Substitutions in a minibinder against a CobQ/CobB/MinD/ParA domain protein

The target is a CobQ/CobB/MinD/ParA nucleotide binding domain-containing protein from Campylobacterota.

Target sequence: MQIIIYNQKGGVGKSMLATQLALYFDTTIIELDPYGMLNDTLGDDIVYKVELNEKVPEIKEGDVIYDFGGFDDLRLDEISKSADLIIIPFNPTINSLGTTLKSYNRVKTQNVPVLFVVNAVLNDKDVEESISFIKENTQDEIDFFVIPHTRALQTVENEGVSIIEFANSSGLRKHTYRKISGIMKDFVKKIEEYLE

Starting binder sequence: PSAREEYRQQFKDLEEFFLETDEEDIAAWSDEDIESFKRLLREFMAVAERLVAEGSEEAREMYELVRDAERDPRGMFREAKRRFLEIKGR

Predicted starting complex, target first:
């Protein structure tokens, strides 16, 4: 399983998704953002940070998640050769959509399946408008997954476990985090469909 | 852990519960989910009662709130959440 998380815009939830997927699948993150701090949060046994002038480790066998920075990274082409899926997270806001389309146009030539993730959704209208905008401007058959805005994903970030595992760690947490852990279970199932 | 530490942890767990749960969520729960939740509320009451014995006014208010919610979780949700937020906001 080799997954790329890519958007040339920062602040769209790339690191959160990388964290949740790496903790759920028990896999390594290759951090490509030179300003990324995931190795400080998750530790060097999970996160390998690659500098801009450093050669990216060649991963031939095993599971890896590539967390790209918020810029047009030339290393995408080589990394995409071994990738099973490219995830493009974005916020359903006007200032995110233009860069999201630019990011899609950059990755669509890589011959790798693409999944859009509409992240931090506050209302259904913004989701519907953002999806329609992307569909109209790509003219391709495009797949989307929606993740709502929730404090839970920020809260669990410091716990060193996925939200799915955290929700099962106590009886009250099963009730508290039922909705978001259910959504994240559906998200990982959707990813597994791409990996078949 | 001391009774105060145990109470503080369970108070924090209830805070997260009220922040993440709305009335529509609890209305959709199965009867099994409701009974499981009632057991958790009774566990909190036991912890809060220990602090009531030490003279905590907050623990007394929380005990009464949780007792009322335990009797009717679906019907008391709005009132229990309102009372919790009032206590938290002090």
């Amino acid at each position: 399983m080799q997954i790329i998380i890519y958007n040339q815009k920062g602040g769209v939830g790339k690191s959160m998704l990388a964290t949740q997927l790496a903790l759920y699948f028990d896999t390594t993150i290759i951090e490509l953002d030179p300003y990324g701090m995931l190795n400080d949060t998750l530790g060097d046994d999970i996160v390998y940070k690659v500098e801009l002038n450093e050669k990216v480790p060649e991963i031939k066998e095993g599971d890896v998640i590539y967390d790209f920075g918020g810029f047009d990274d030339l290393r995408l082409d080589e990394i995409s050769k071994s990738a099973d899926l490219i995830i493009i997270p974005f916020n359903p806001t006007i200032n995110s959509l233009g860069t999201t389309l630019k990011s899609y146009n950059r990755v669509k030539t890589q011959n790798v399946p693409v999944l859009f993730v509409v992240n931090a959704v506050l209302n259904d209208k913004d989701v519907e408008e953002s999806i329609s905008f992307i569909k109209e401007n790509t003219q391709d058959e495009i797949d989307f997954f929606v993740i709502p805005h929730t404090r839970a994903l920020q809260t669990v970030e410091n716990e060193g476990v996925s939200i799915i595992e955290f929700a099962n760690s106590s009886g009250l947490r099963k009730h508290t985090y039922r909705k978001i852990s259910g959504i994240m279970k559906d998200f990982v199932k959707k990813i597994e469909e791409y990996l078949e | 852990p001391s009774a105060r530490e145990e109470y503080r942890q369970q108070f924090k767990d209830l805070e997260e519960f009220f922040l993440e749960t709305d009335e529509e969520d609890i209305a959709a729960w199965s009867d099994e989910d409701i009974e499981s939740f009632k057991r958790l509320l009774r566990e909190f009451m036991a912890v809060a009662e220990r602090l009531v014995a030490e003279g905590s006014e907050e623990a007394r208010e929380m005990y009464e709130l949780v007792r009322d919610a335990e009797r009717d979780p679906r019907g008391m949700f709005r009132e229990a959440k309102r009372r919790f937020l009032e206590i938290k906001g002090r």

All structures and outcomes here are computed predictions, and experiments might show something different.

Would D25->T, in the binder's second helix, disrupt binding to the target?

Result: Yes, predicted binding is severely disrupted. D25 forms a salt bridge with target K179, which uncharged threonine cannot do. The variant has no reliable placement on the target, so the cause is uncertain. The starting design remains the parent sequence.

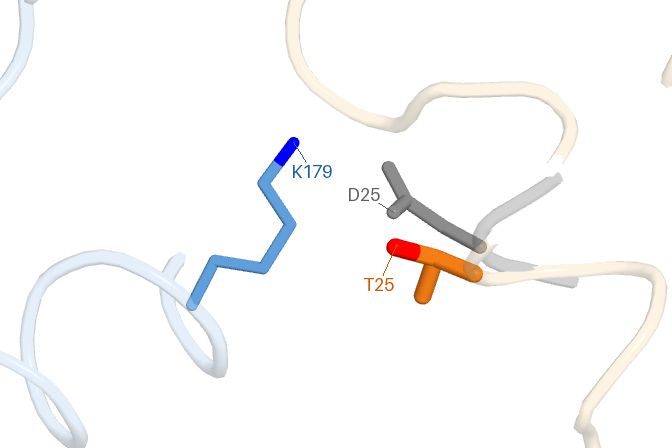
D25->T overlaid on the parent's pose near target K179, with the old side chain gray, the new one orange and target residues blue. Each close-up shows one of several predicted models, with close polar atoms joined by dashes; the discussion ignores those that don't recur across predictions.

Does a variant with E20->M and L40->V bind less or more avidly than the parent sequence?

Result: More avidly, by prediction. In the first helix, methionine gives up glutamate's hydrogen bond to target T150 but packs against target R151 as well as T176 and Y177. In the third helix, valine keeps leucine's contacts with target G171 and L172. Binder E16 also gains a hydrogen bond to target Y177. Neither substitution can be credited alone, and both are carried forward.

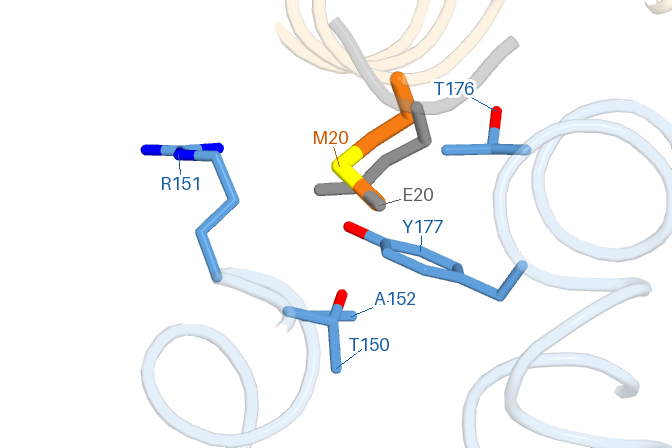
E20->M among target T150, R151, A152, T176 and Y177.

Before F37->N goes on an order sheet, does it hurt binding?

Result: Yes, predicted binding suffers greatly. This third-helix phenylalanine lies against target L172 and H175, whereas asparagine reaches only H175, and several other binder contacts disappear. A small polar amide probably covers this surface poorly. F37 stays.

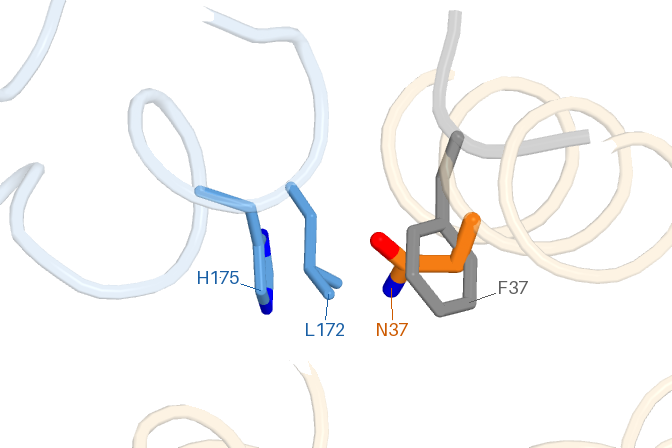
F37->N beside target L172 and H175.

Does F17->Y, in the first helix, hurt or help binding?

Result: It hurts badly in the prediction. Tyrosine keeps the contacts with target L172, H175 and T176 and adds a hydrogen bond to H175, but binder E16, M20 and W29 each lose a contact. Accommodating the hydroxyl may unsettle the surrounding interface. F17 stays.

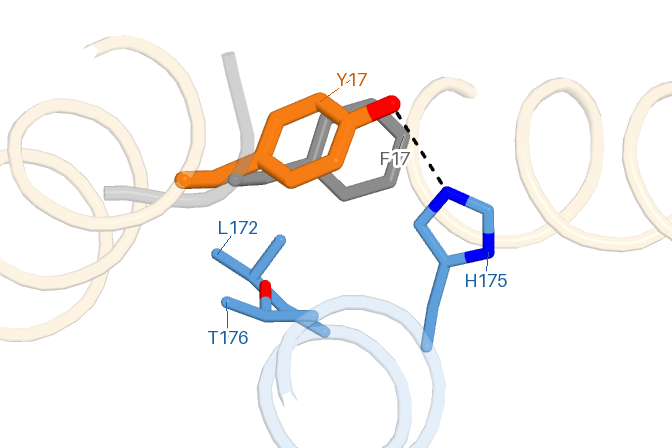
F17->Y beside target L172, H175 and T176.

How does M20->T change binding?

Result: It erodes predicted binding. Methionine spans target R151, T176 and Y177, while threonine touches only T176, suggesting that this position needs reach. M20 stays.

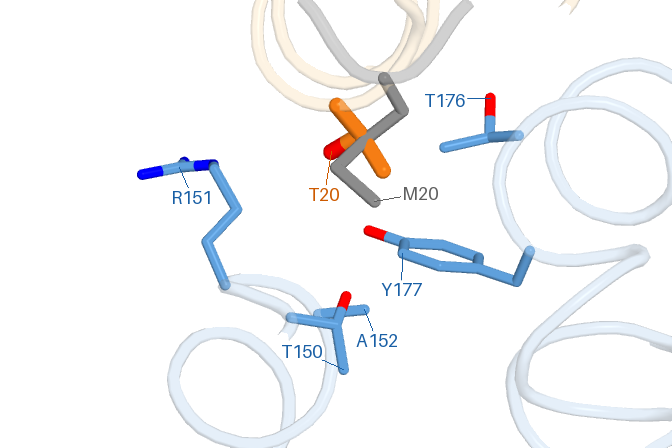
M20->T among target T150, R151, A152, T176 and Y177.

Should I worry that E16->Q with F17->W might wreck binding?

Result: Binding is predicted to worsen, so some concern is fair. In the first helix, E16 forms a salt bridge with target R151 and hydrogen bonds with target T155 and Y177; glutamine only grazes the surface. Tryptophan keeps phenylalanine's partners, but binder M20 loses target R151. Either substitution could be responsible, and neither is kept.

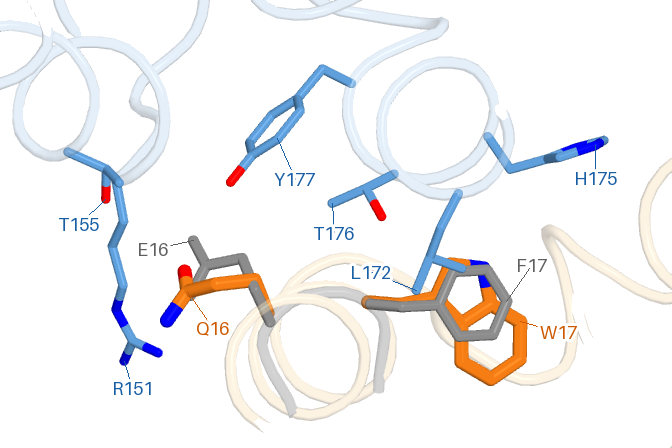
E16->Q and F17->W with target R151, T155, L172, H175, T176 and Y177.

Would T21->I, in the loop after the first helix, disrupt binding?

Result: No, it enhances predicted binding. Threonine only brushes target H175 and T176, while isoleucine settles against T176. That nonpolar contact seems to outweigh two losses: binder F17 leaves target H175, and binder F37 leaves target L172. I21 joins the parent sequence.

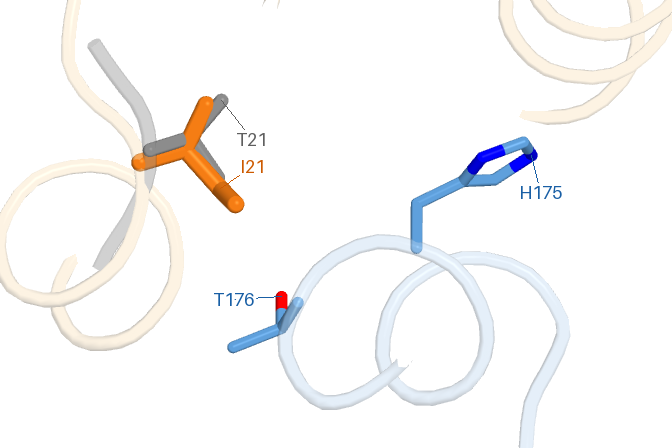
T21->I beside target H175 and T176.

With E16->D and F17->V together, is binding less or more avid?

Result: Far less avid, by prediction. The parent uses these positions to engage target R151, T155, L172, T176 and Y177. With both side chains shortened, no dependable bound arrangement emerges, and this step alone cannot separate their effects. Both are dropped.

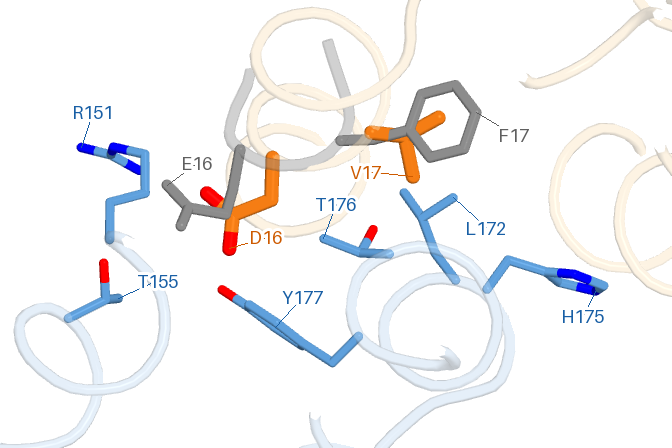
E16->D and F17->V overlaid on the parent's pose near target R151, T155, L172, H175, T176 and Y177.

If I order E16->D on its own, does it hurt binding?

Result: No, it is predicted to be essentially neutral. Aspartate loses glutamate's salt bridge and hydrogen bonds and merely skims target T176 and Y177. Those bonds therefore appear dispensable, which points to F17->V as the main problem in the previous step. The parent keeps E16.

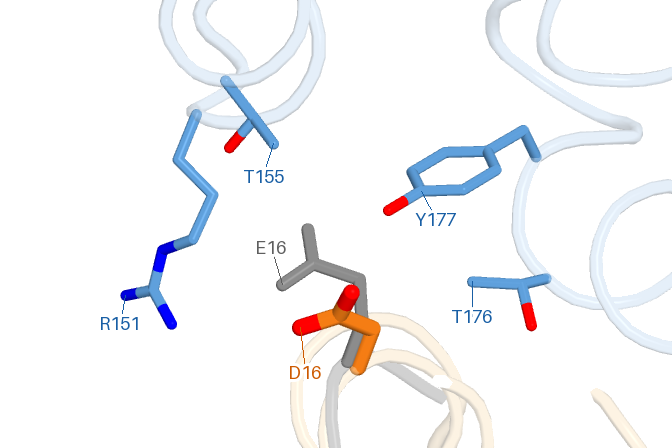
E16->D near target R151, T155, T176 and Y177.

Does D33->W, in the third helix, hurt or help?

Result: Neither, in the prediction. Tryptophan gives up the salt bridge with target R178 but rests against it and target H175, making a backbone hydrogen bond with the latter. Binder E16 and S36 each lose a hydrogen bond, so gains and losses may cancel. The substitution is not kept.

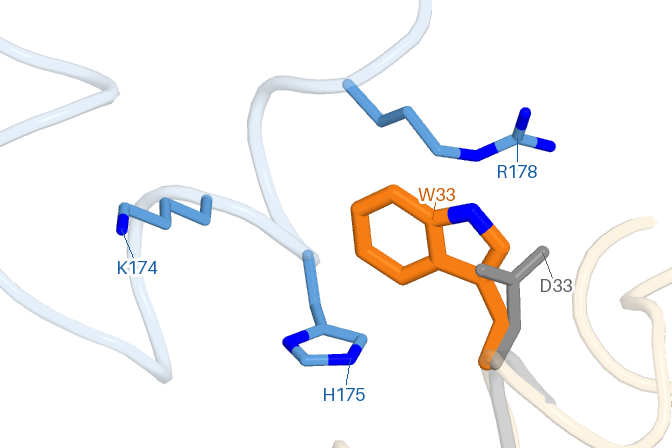
D33->W beside target K174, H175 and R178.

Briefly, what does L14->F do to binding?

Result: It leaves predicted binding as is. Both side chains reach from the first helix to target L172, and the larger ring finds no additional partner. L14 stays.

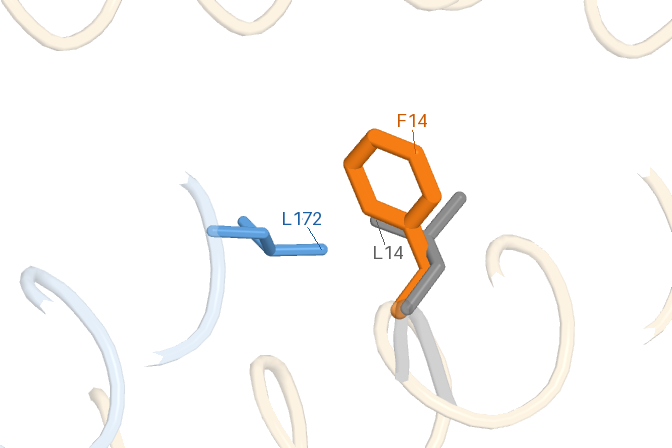
L14->F beside target L172.

Is there reason to fear that D13->Q with A28->G might wreck binding?

Result: No, the pair seems to leave modelled binding alone. In the first helix, glutamine trades a salt bridge with target R173 for a hydrogen bond to target S170, while binder E16 switches its salt bridge from target R151 to R173, perhaps compensating. Position 28, in the second helix, has no lasting target contact either way. Neither substitution is kept.

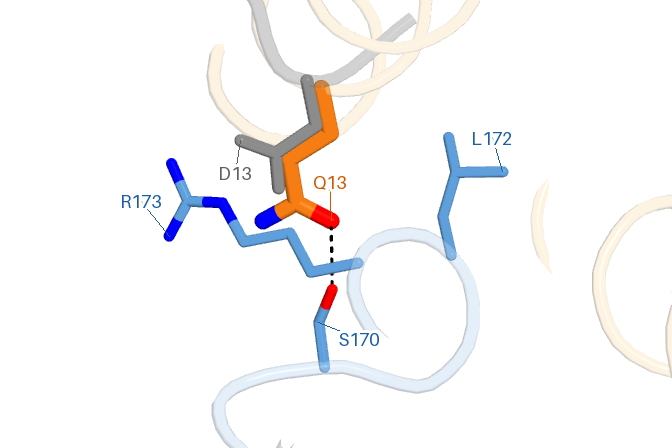
D13->Q near target S170, L172 and R173.

Would F17->I disrupt binding?

Result: Yes, predicted binding is severely disrupted. Phenylalanine rests on target L172 and T176, but the isoleucine variant cannot be placed with confidence. Hydrophobicity alone seems insufficient: taken with the other variants here, this suggests a preference for phenylalanine's size and flat, nonpolar ring. F17 stays.

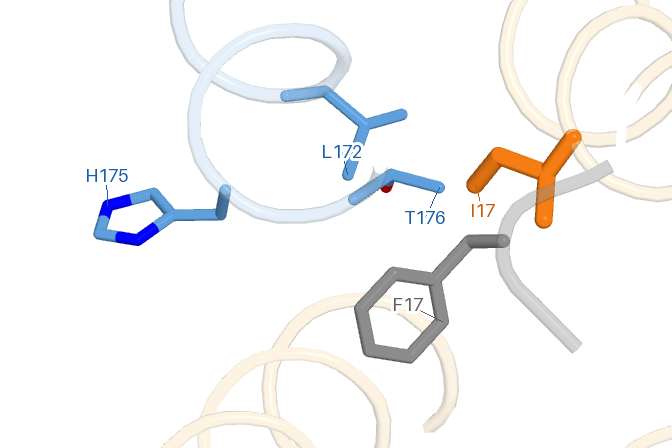
F17->I beside target L172, H175 and T176.

Does a variant with I21->Y and V40->L bind less or more avidly than the parent sequence?

Result: Much less avidly, by prediction. Tyrosine adds packing against target H175 and hydrogen bonds to the backbone of target H175 and T176, but binder E16 loses target Y177 and binder D25 loses target K179. Leucine touches the same residues as valine. The added bulk may shift the interface, though neither substitution is isolated. Both are dropped.

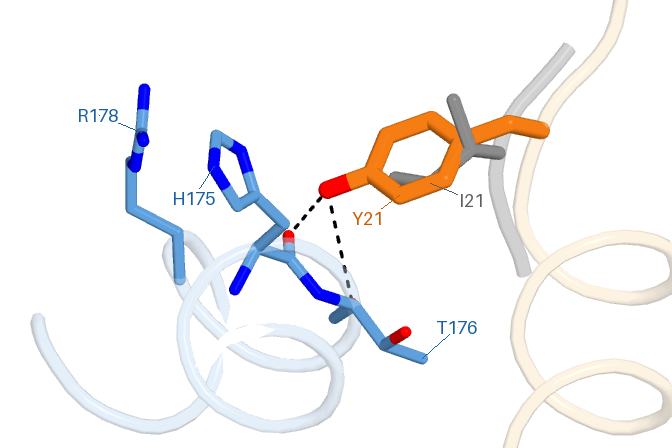
I21->Y beside target H175, T176 and R178.

Before I order E16->Q with D25->A, does the pair hurt binding?

Result: No, the predicted effect is essentially neutral. Glutamine hardly reaches the target and alanine makes no stable contact, so the salt bridges with target R151 and K179 both go. Losing the K179 bridge is therefore unlikely to explain the D25->T outcome by itself. The parent sequence is unchanged.

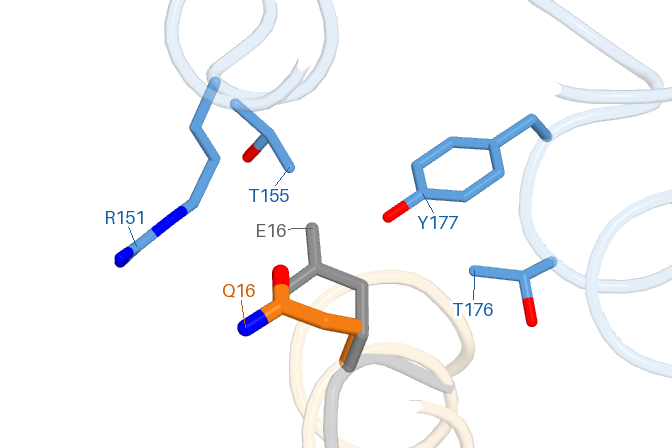
E16->Q near target R151, T155, T176 and Y177.

Does D25->L hurt or help binding?

Result: It hurts predicted binding. Leucine loses the bridge with target K179 and finds no replacement, while binder E16 shifts from target R151 to R173. Since alanine is tolerated in the previous step, the contacts do not clearly explain the decline. D25 stays.

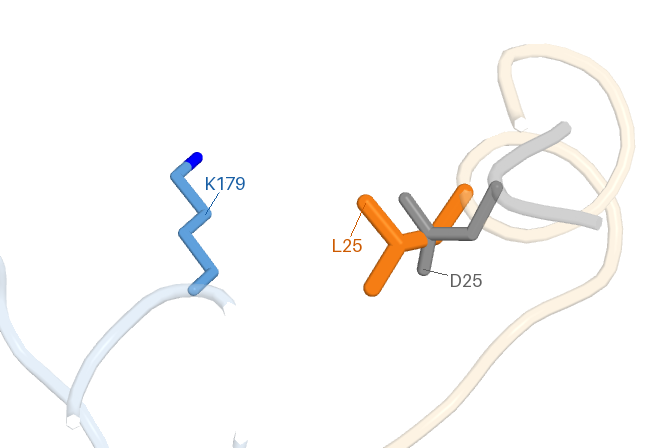
D25->L near target K179.

In short, how does D33->R change binding?

Result: It boosts predicted binding. Aspartate pairs with target R178, whereas arginine brings a like charge close to it. However, arginine still packs against R178 and now also lies along target H175, hydrogen bonding to its backbone and side chain. These gains plausibly outweigh the repulsion and the contacts lost by binder E16 and W29. R33 is carried forward.

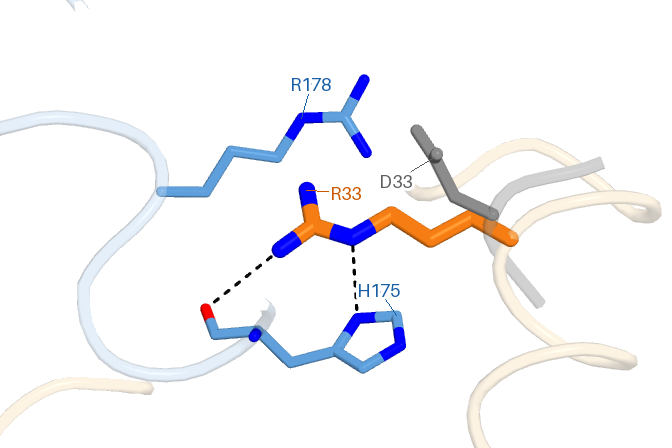
D33->R beside target H175 and R178.

The best design overall combines E20->M, T21->I, D33->R and L40->V. It is predicted to bind far better than the starting design, with a confidently modelled interface.

Final binder sequence: PSAREEYRQQFKDLEEFFLMIDEEDIAAWSDERIESFKRVLREFMAVAERLVAEGSEEAREMYELVRDAERDPRGMFREAKRRFLEIKGR

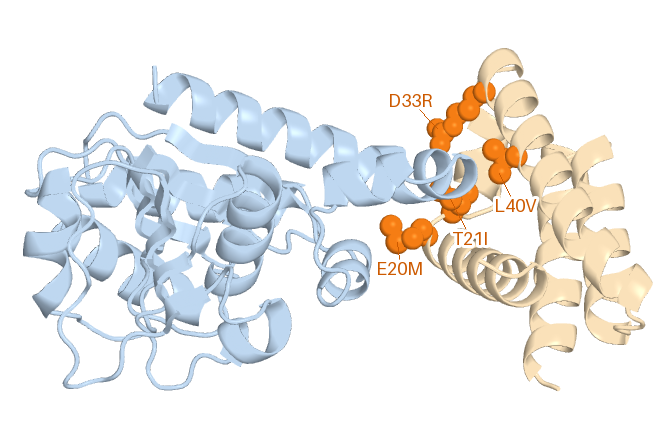
The final complex, with the target pale blue, the binder pale orange and side chains that differ from the start as orange spheres.

What does this target want from a binder?

The predictions favor well-fitted nonpolar side chains over target G171, L172, H175, T176 and Y177. On the binder, that means phenylalanine at 17 and 37, a long methionine at 20 that also reaches target R151 and A152, and isoleucine at 21. Binder L14 and V40 add cover on target L172, though valine's own contribution is not isolated. At binder position 33 they favor arginine, which joins binder W29 and S36 around target H175.

The salt bridges from binder positions 13 and 16 appear replaceable, and position 14 also accepts phenylalanine. The predictions disfavor every tested variant that replaces F17, short polar residues at 20 or 37, threonine or leucine at 25, and tyrosine at 21 combined with leucine at 40. An extra hydrogen bond does not ensure better predicted binding, so each should be weighed against what happens to the rest of the interface.